# A minibinder against a glyoxalase family protein

The target was a glyoxalase/bleomycin resistance protein/dioxygenase from the Terrabacteria group: MTDSPAPGLHLQPMVHVQQMEPAVAFYEALGATVLHGSRDGDFVMLRIGDSQLGLLAHPPNPEQNEGTVELNFDTADDLAAVQTRLAAAGVTIVAPANDTGFGQQLQVATPDGLLVKINRLEPDRYR

The starting design was a 65-residue minibinder: GKIIEFESAEEFLNLSDEEKVEVFKSKEGRKRVREELKKLSLFELRVFLIVLKKNPEAFELFRRR

Folding the sequences together gives this model.
Amino acid sequence: MTDSPAPGLHLQPMVHVQQMEPAVAFYEALGATVLHGSRDGDFVMLRIGDSQLGLLAHPPNPEQNEGTVELNFDTADDLAAVQTRLAAAGVTIVAPANDTGFGQQLQVATPDGLLVKINRLEPDRYR
Amino acid sequence: GKIIEFESAEEFLNLSDEEKVEVFKSKEGRKRVREELKKLSLFELRVFLIVLKKNPEAFELFRRR
């Protein structure tokens, strides 16, 4: 469906699940299809309409501030610029834009304290 | 045979196309990579898959158990 991100932030939610196969079956009943991964594997990417949903059969890692449901956004934008703009708009910065080895991540919080992660994937770092 | 070593998913991604294929030819190699993938966040897993797909032979072997 989507080959590369347009400018701006693009929603990429993910959910930690206890068992992958029943979870996939649930979302398939809602109309999802598997884009990547094995139905009984550790991770699956689903397509639901024009959106994608990631599933991980791993427990949330509290050291990475993970909850059961995580709101992620992808962007090709410069995260330092995104951070500056969001801070100027009054958004709480939880973790400033930082190198993660695989790209960059910025963490912010909603007014209700929900963690939101904004990712810039940099696969071109390899090969 | 040649010994191919890596200590993380990131190091694995820096292997040559031929080395990635060689790692995945064995069940032990696939298991070793999968152990490292369990340490990755979804963000990191997505990058791993994007890179791996650039090597179709390795990607096909990766899908084996």
């Amino acid at each position: 469906m989507t080959d590369s991100p347009a400018p701006g932030l693009h929603l990429q939610p993910m959910v930690h699940v206890q068992q992958m196969e029943p979870a996939v079956a649930f979302y398939e009943a809602l109309g999802a299809t598997v884009l990547h991964g094995s139905r009984d594997g550790d991770f699956v990417m689903l397509r639901i309409g024009d959106s994608q949903l990631g599933l991980l059969a791993h427990p949330p890692n509290p050291e990475q501030n993970e909850g059961t449901v995580e709101l992620n956004f992808d962007t090709a934008d410069d995260l330092a610029a995104v951070q500056t703009r969001l801070a100027a708009a009054g958004v709480t910065i939880v973790a400033p834009a930082n190198d993660t080895g695989f790209g960059q991540q910025l963490q912010v919080a909603t007014p209700d304290g929900l963690l939101v992660k904004i990712n810039r994937l940099e696969p071109d770092r390899y090969r | 045979g040649k010994i191919i070593e890596f200590e993380s998913a990131e190091e694995f991604l820096n292997l040559s196309d031929e080395e990635k294929v060689e790692v995945f030819k064995s069940k032990e190699g696939r298991k070793r990579v999968r152990e490292e993938l369990k340490k990755l966040s979804l963000f990191e897993l997505r990058v791993f898959l994007i890179v791996l797909k650039k090597n179709p032979e390795a990607f096909e072997l990766f899908r084996r158990r």

The site on the target comprised strands bearing M14, F43, L56 and L121, a short helix containing P123, and surrounding loops. These loops presented acidic residues (D40, D42, E66, E70) and the rings of H58, F102 and Y126. All structures described here were computed models, and the binding outcomes were predicted from them rather than measured.

## Helices 1 and 4 of the binder

The first design combined E to R at position 10, L to S at position 42 and R to Q at position 46. Predicted affinity was higher than for the starting design, which could not be placed reliably on the target. Binder R10 lay against target G101, F102 and Y126, S42 hydrogen-bonded to target E66 and E70, and Q46 rested on target F43 and L121. No substitution could be credited alone, and all three were carried forward as the working design.

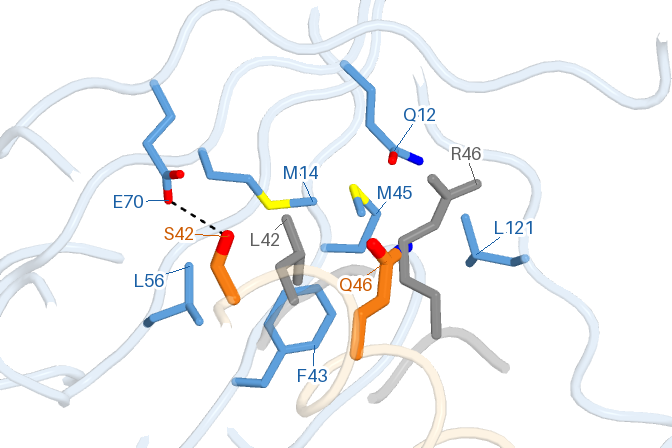
L to S at position 42 and R to Q at position 46, with old side chains gray, new ones orange, and target residues including F43, E70 and L121 blue. Only one of the repeated predictions is pictured each time, with dashes for its possible hydrogen bonds; the text counts only contacts that most of the models share.

With R to W at position 10, L to Y at position 15 and L to I at position 40, predicted affinity decreased. Tryptophan kept the arginine's partners, and position 15 made no lasting contact in either form. Binder I40 gave up the leucine's packing on target F102, a possible but unisolated cause.

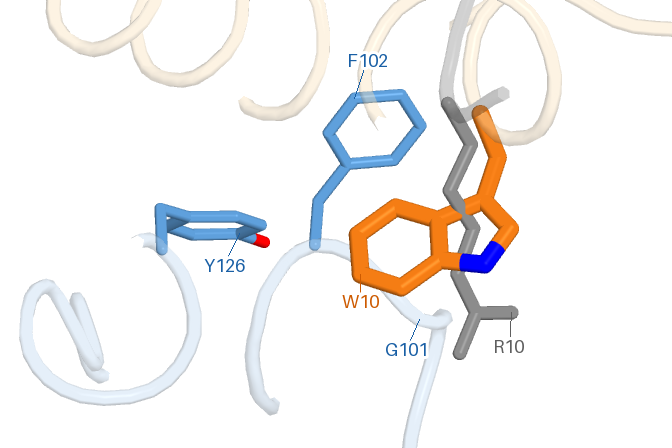
R to W at position 10, beside target G101, F102 and Y126.

The design with L to Y at position 49 was predicted to bind much more tightly, and became the working design. Leucine had touched only target F43. Tyrosine also packed against target D42, L56 and H58 and hydrogen-bonded to D42 and H58, so a ring with a polar tip apparently suited this partly hydrophobic, partly polar patch. Three supporting contacts formed near the start of helix 4: binder L37 met target H58, the L40 backbone bonded to target N61, and S42 gained another hydrogen bond to target E66.

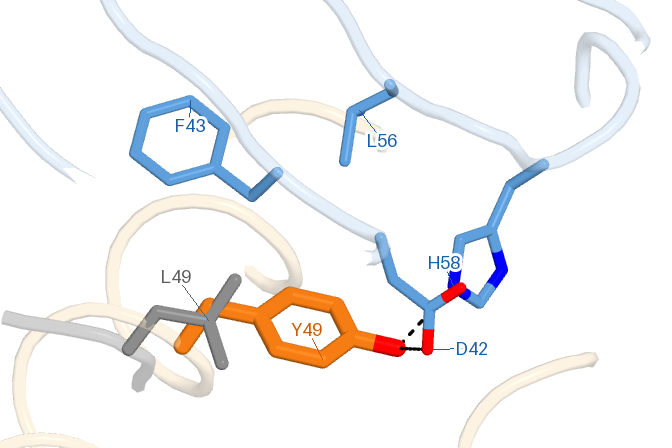
L to Y at position 49, among target D42, F43, L56 and H58.

## The binder's tail and the loop before helix 4

Substituting R to Y at position 65 lowered predicted affinity sharply. Arginine had formed a salt bridge with target D42, whereas the uncharged tyrosine found no stable partner. The three supporting contacts also disappeared.

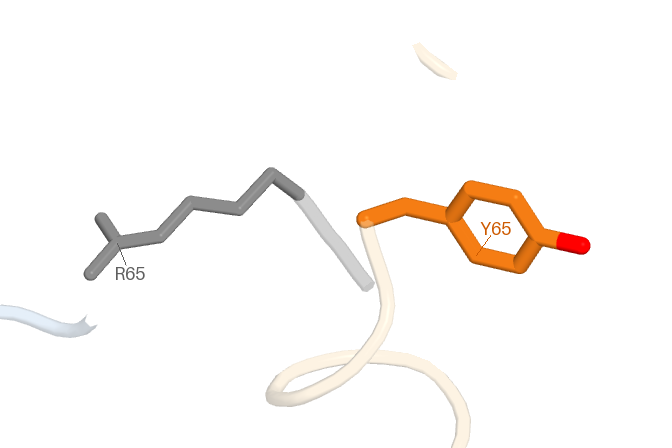
R to Y at position 65, with the old binder laid onto the new pose and no target residue near enough to draw.

After S to G at position 41, the binder was predicted to bind much more weakly. Serine had rested against target Q64, but glycine only grazed that region, and the supporting contacts were lost. Glycine's flexibility may have loosened the turn into helix 4.

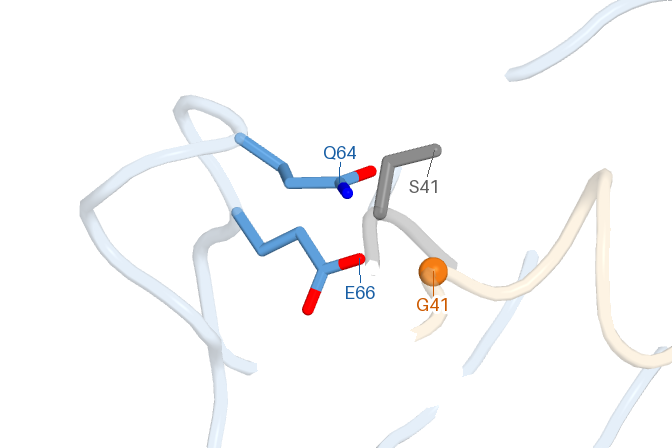
S to G at position 41, near target Q64 and E66.

## Helix 4 across the target's strands

The next design joined F to L at position 43, Y to W at position 49 and R to A at position 63. Its predicted affinity was far lower. Binder F43 had reached target T100, F102, G103, N119, R120 and L121, of which leucine retained F102, N119 and L121. Tryptophan shifted toward target H36, G37 and S38 without the tyrosine's hydrogen bonds, and alanine removed a salt bridge to target D40. Each loss could have contributed.

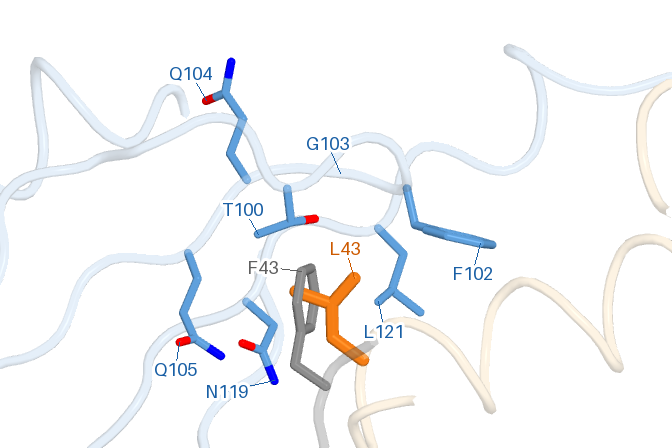
F to L at position 43, with target T100, F102, N119 and L121.

Predicted affinity decreased greatly with F to Y at position 43, Q to Y at position 46 and V to I at position 47. Binder Y43 held only target N119 and L121, Y46 exchanged target L121 for M45, and I47 lost target P123. Together, the larger side chains may have kept the helix from seating closely.

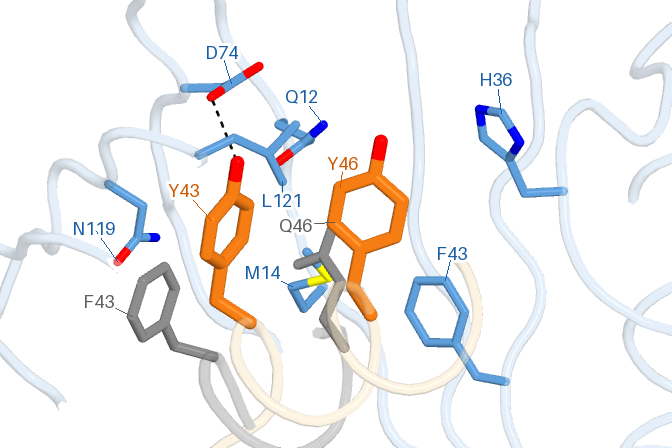
F to Y at position 43 and Q to Y at position 46, with target M14, F43, N119 and L121.

L to A at position 45 gave a lower predicted affinity. Leucine had spanned target L56 and H58, while alanine reached only L56. With no other contacts changed, the missing hydrophobic bulk was the likely cause.

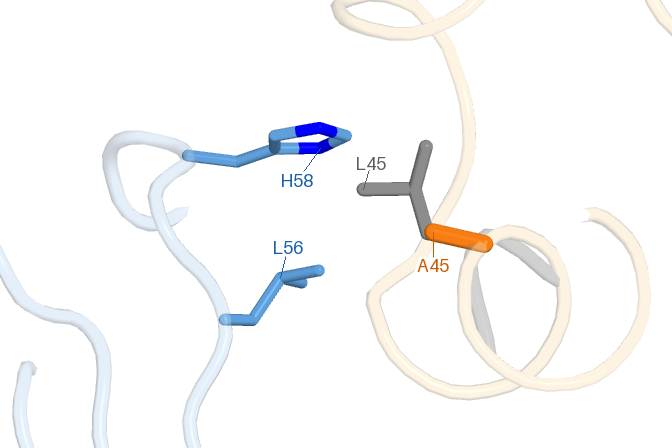
L to A at position 45, beside target L56 and H58.

A design carrying E to D at position 44, Y to W at position 49 and R to K at position 65 was predicted to bind far more weakly. Position 44 still touched target F102. Tryptophan again failed to bond to target D42 and H58, and lysine, despite its charge, did not preserve the salt bridge to D42. The supporting contacts went as well.

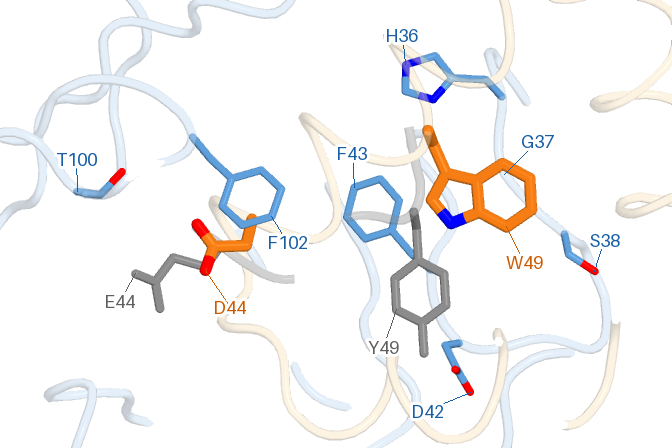
Y to W at position 49 and E to D at position 44, with target S38, D42, F43 and F102.

Combining F to L at position 43, Q to Y at position 46 and I to M at position 50 caused a large decrease in predicted affinity. Binder L43 gained target Q105 but lost F102, G103 and R120. Binder Y46 added target M45, and M50 stayed on target P123. The added packing apparently did not offset the losses, which included the supporting contacts.

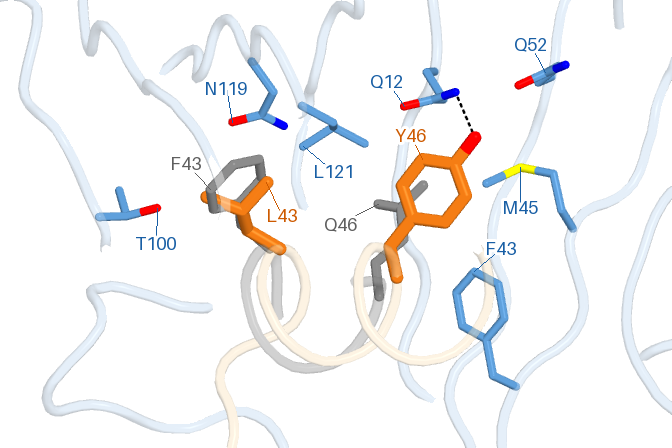
F to L at position 43 and Q to Y at position 46, with target F43, M45, T100 and L121.

Predicted affinity was much lower with I to H at position 50. Histidine kept the isoleucine's contact with target P123 and added T2 and L121, but the supporting contacts were lost. A polar ring may have fitted this largely nonpolar spot poorly, even though it touched more residues.

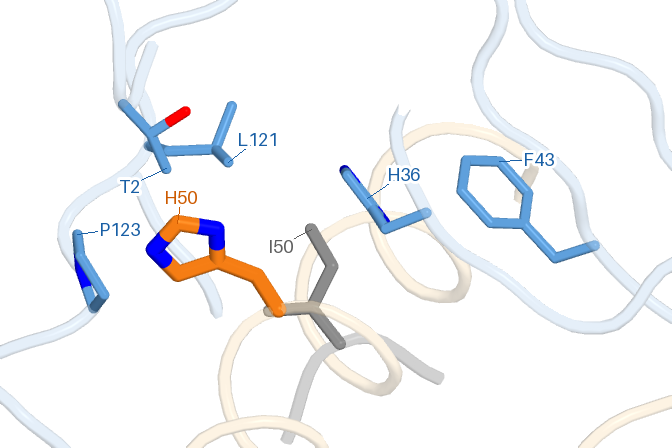
I to H at position 50, near target T2, L121 and P123.

With S to E at position 42, predicted affinity decreased steeply. Serine had hydrogen-bonded to target E66 and E70, whereas glutamate lay against target M14 and L56 and bonded to N72. A longer, negatively charged side chain was probably unwelcome beside two carboxylates.

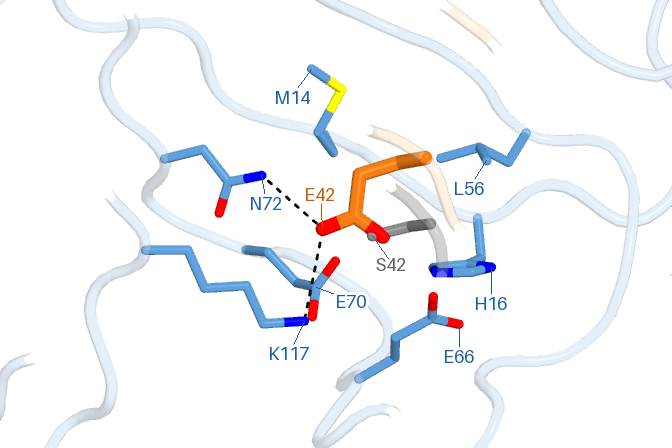
S to E at position 42, among target M14, L56, E66, E70 and N72.

## Helix 5 and the tail

The design with F to M at position 62 was predicted to bind much more weakly. Phenylalanine had only brushed target D42 and methionine made no persistent contact, so direct interactions did not explain the result. The loss of the supporting contacts suggested an indirect effect on the binder's shape or placement.

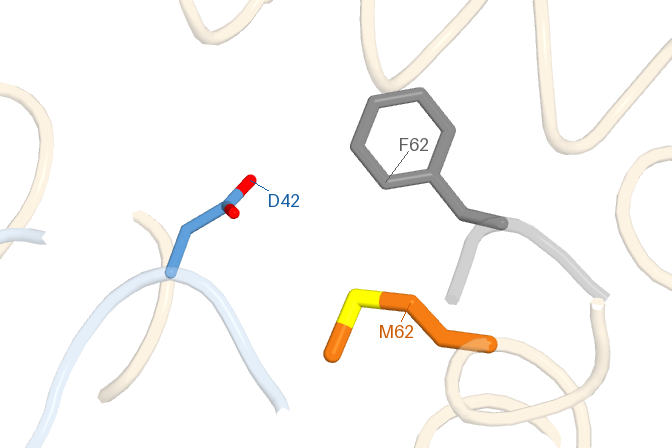
F to M at position 62, near target D42.

R to Q at position 65 left predicted affinity far lower. The salt bridge to target D42 vanished along with the supporting contacts. Tyrosine, lysine and glutamine had now all failed to replace that bridge, suggesting that it needed arginine's reach and geometry as well as its charge.

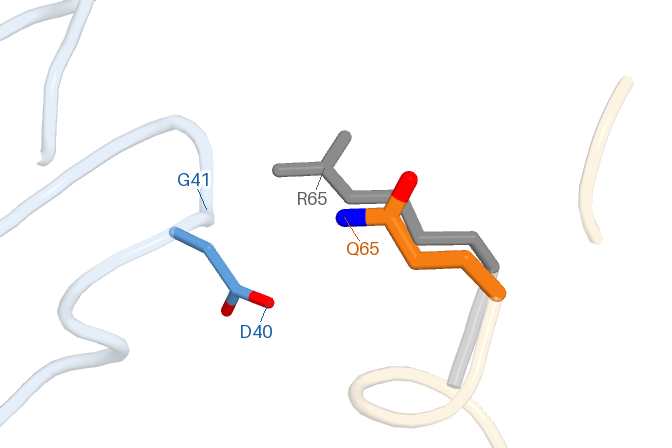
R to Q at position 65, with the old binder laid onto the new pose, near target D40 and G41.

## The aromatic positions of helix 4

Made alone, F to L at position 43 decreased predicted affinity. Leucine lost target T100, G103 and R120, and binder L37 and L40 also gave up contacts. The broad phenyl ring seemed to fill this recess better than a branched chain.

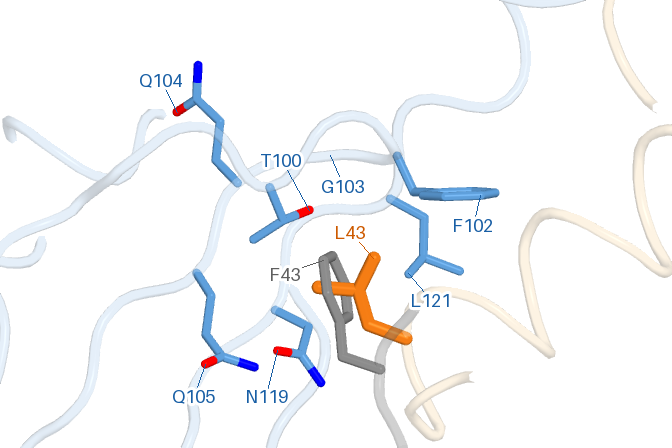
F to L at position 43 alone, with target T100, F102, G103, N119 and L121.

For Y to F at position 49, predicted affinity was much lower. The ring still lay against target D42 and F43, but lost its hydrogen bonds and its packing on L56 and H58. The salt bridge from binder R65 to target D42 also broke. Since only a hydroxyl had been removed, that group probably organized this part of the interface.

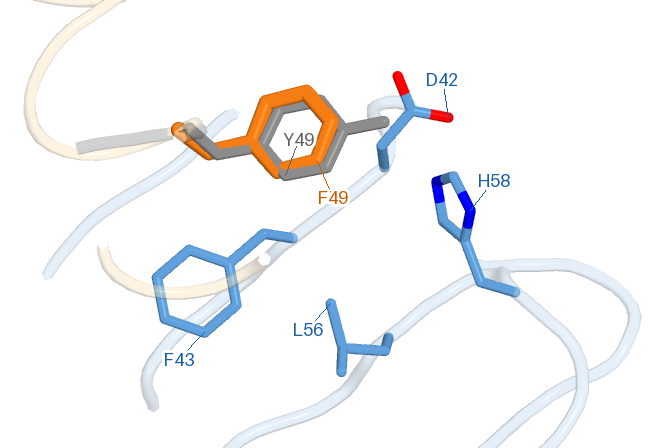
Y to F at position 49, among target D42, F43, L56 and H58.

S to P at position 42, F to Y at position 43 and I to V at position 50 together gave a design predicted to bind far more weakly. Proline, which lacks both a hydroxyl and a backbone NH, lost the bonds to target E66 and E70. Binder Y43 gained hydrogen bonds to target T100 and the R120 backbone but left F102 and G103, while V50 stayed on target P123. Proline was a plausible cause, though it was not tested alone.

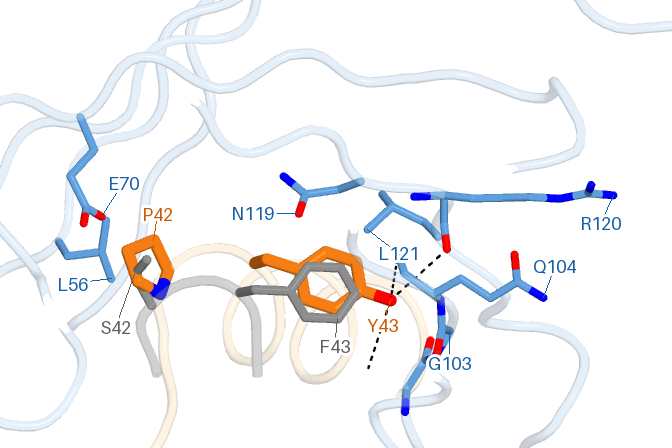
F to Y at position 43 and S to P at position 42, with target L56, E70, F102, R120 and L121.

## The flanks at helices 5 and 1

With F to E at position 59, predicted affinity increased, and the substitution joined the working design. Both side chains merely skimmed target S38, so their own contacts did not explain the gain. Binder K53, however, acquired a hydrogen bond to target S38. Glutamate may have helped orient that lysine, or simply suited the interface edge better.

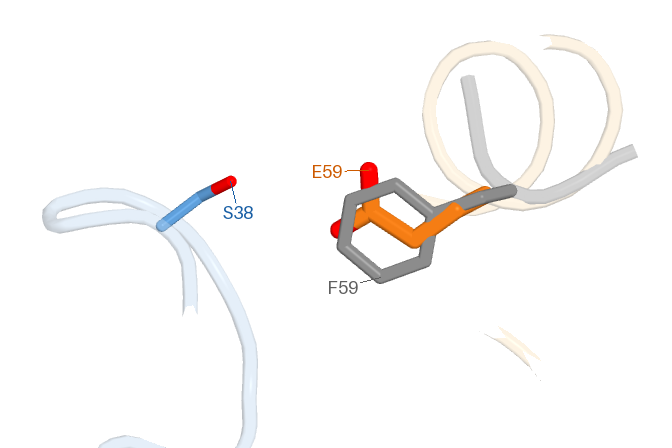
F to E at position 59, near target S38.

Reverting R to E at position 10 left predicted affinity essentially unchanged, and the working design kept arginine. Glutamate lost target G101 but still lay against F102 and Y126, adding a hydrogen bond to Y126. The sign of the charge here appeared to matter little.

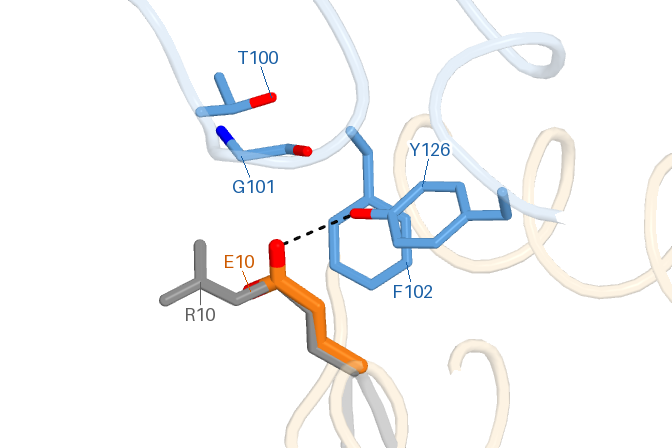
R to E at position 10, beside target T100, G101, F102 and Y126.

## The interface as a whole

The best design carried R10, S42, Q46, Y49 and E59 in place of the original residues. It had a confidently modelled interface and was predicted to bind far more tightly than the starting design.

Its sequence was: GKIIEFESAREFLNLSDEEKVEVFKSKEGRKRVREELKKLSSFELQVFYIVLKKNPEAEELFRRR

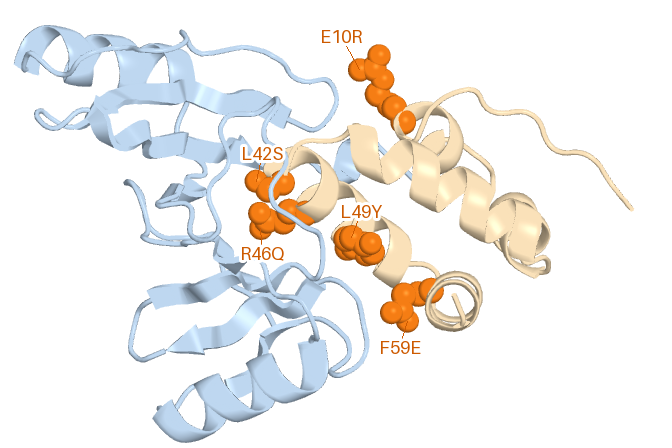
The final complex, with the target pale blue, the binder pale orange and the substituted side chains as orange spheres.

The predictions favored an interface centered on binder helix 4. Position 49 called for tyrosine, with its ring on target F43 and L56 and its hydroxyl bonded to D42 and H58. Position 42 suited a small hydrogen-bond donor, serine, facing target E66 and E70, and position 43 suited phenylalanine against target F102 and L121. Nonpolar side chains at 45 and 50 extended the packing, as did binder Q46 and V47, although those two were never varied alone.

Beyond that helix, the predictions favored arginine at 65 opposite target D42, serine at 41, phenylalanine at 62 and glutamate over phenylalanine at 59, while position 10 accepted either charge. The changes to avoid were removing the hydroxyl at 49, shrinking 43 or 45, placing an acid at 42, histidine at 50 or glycine at 41, and breaking the salt bridge from the binder's tail.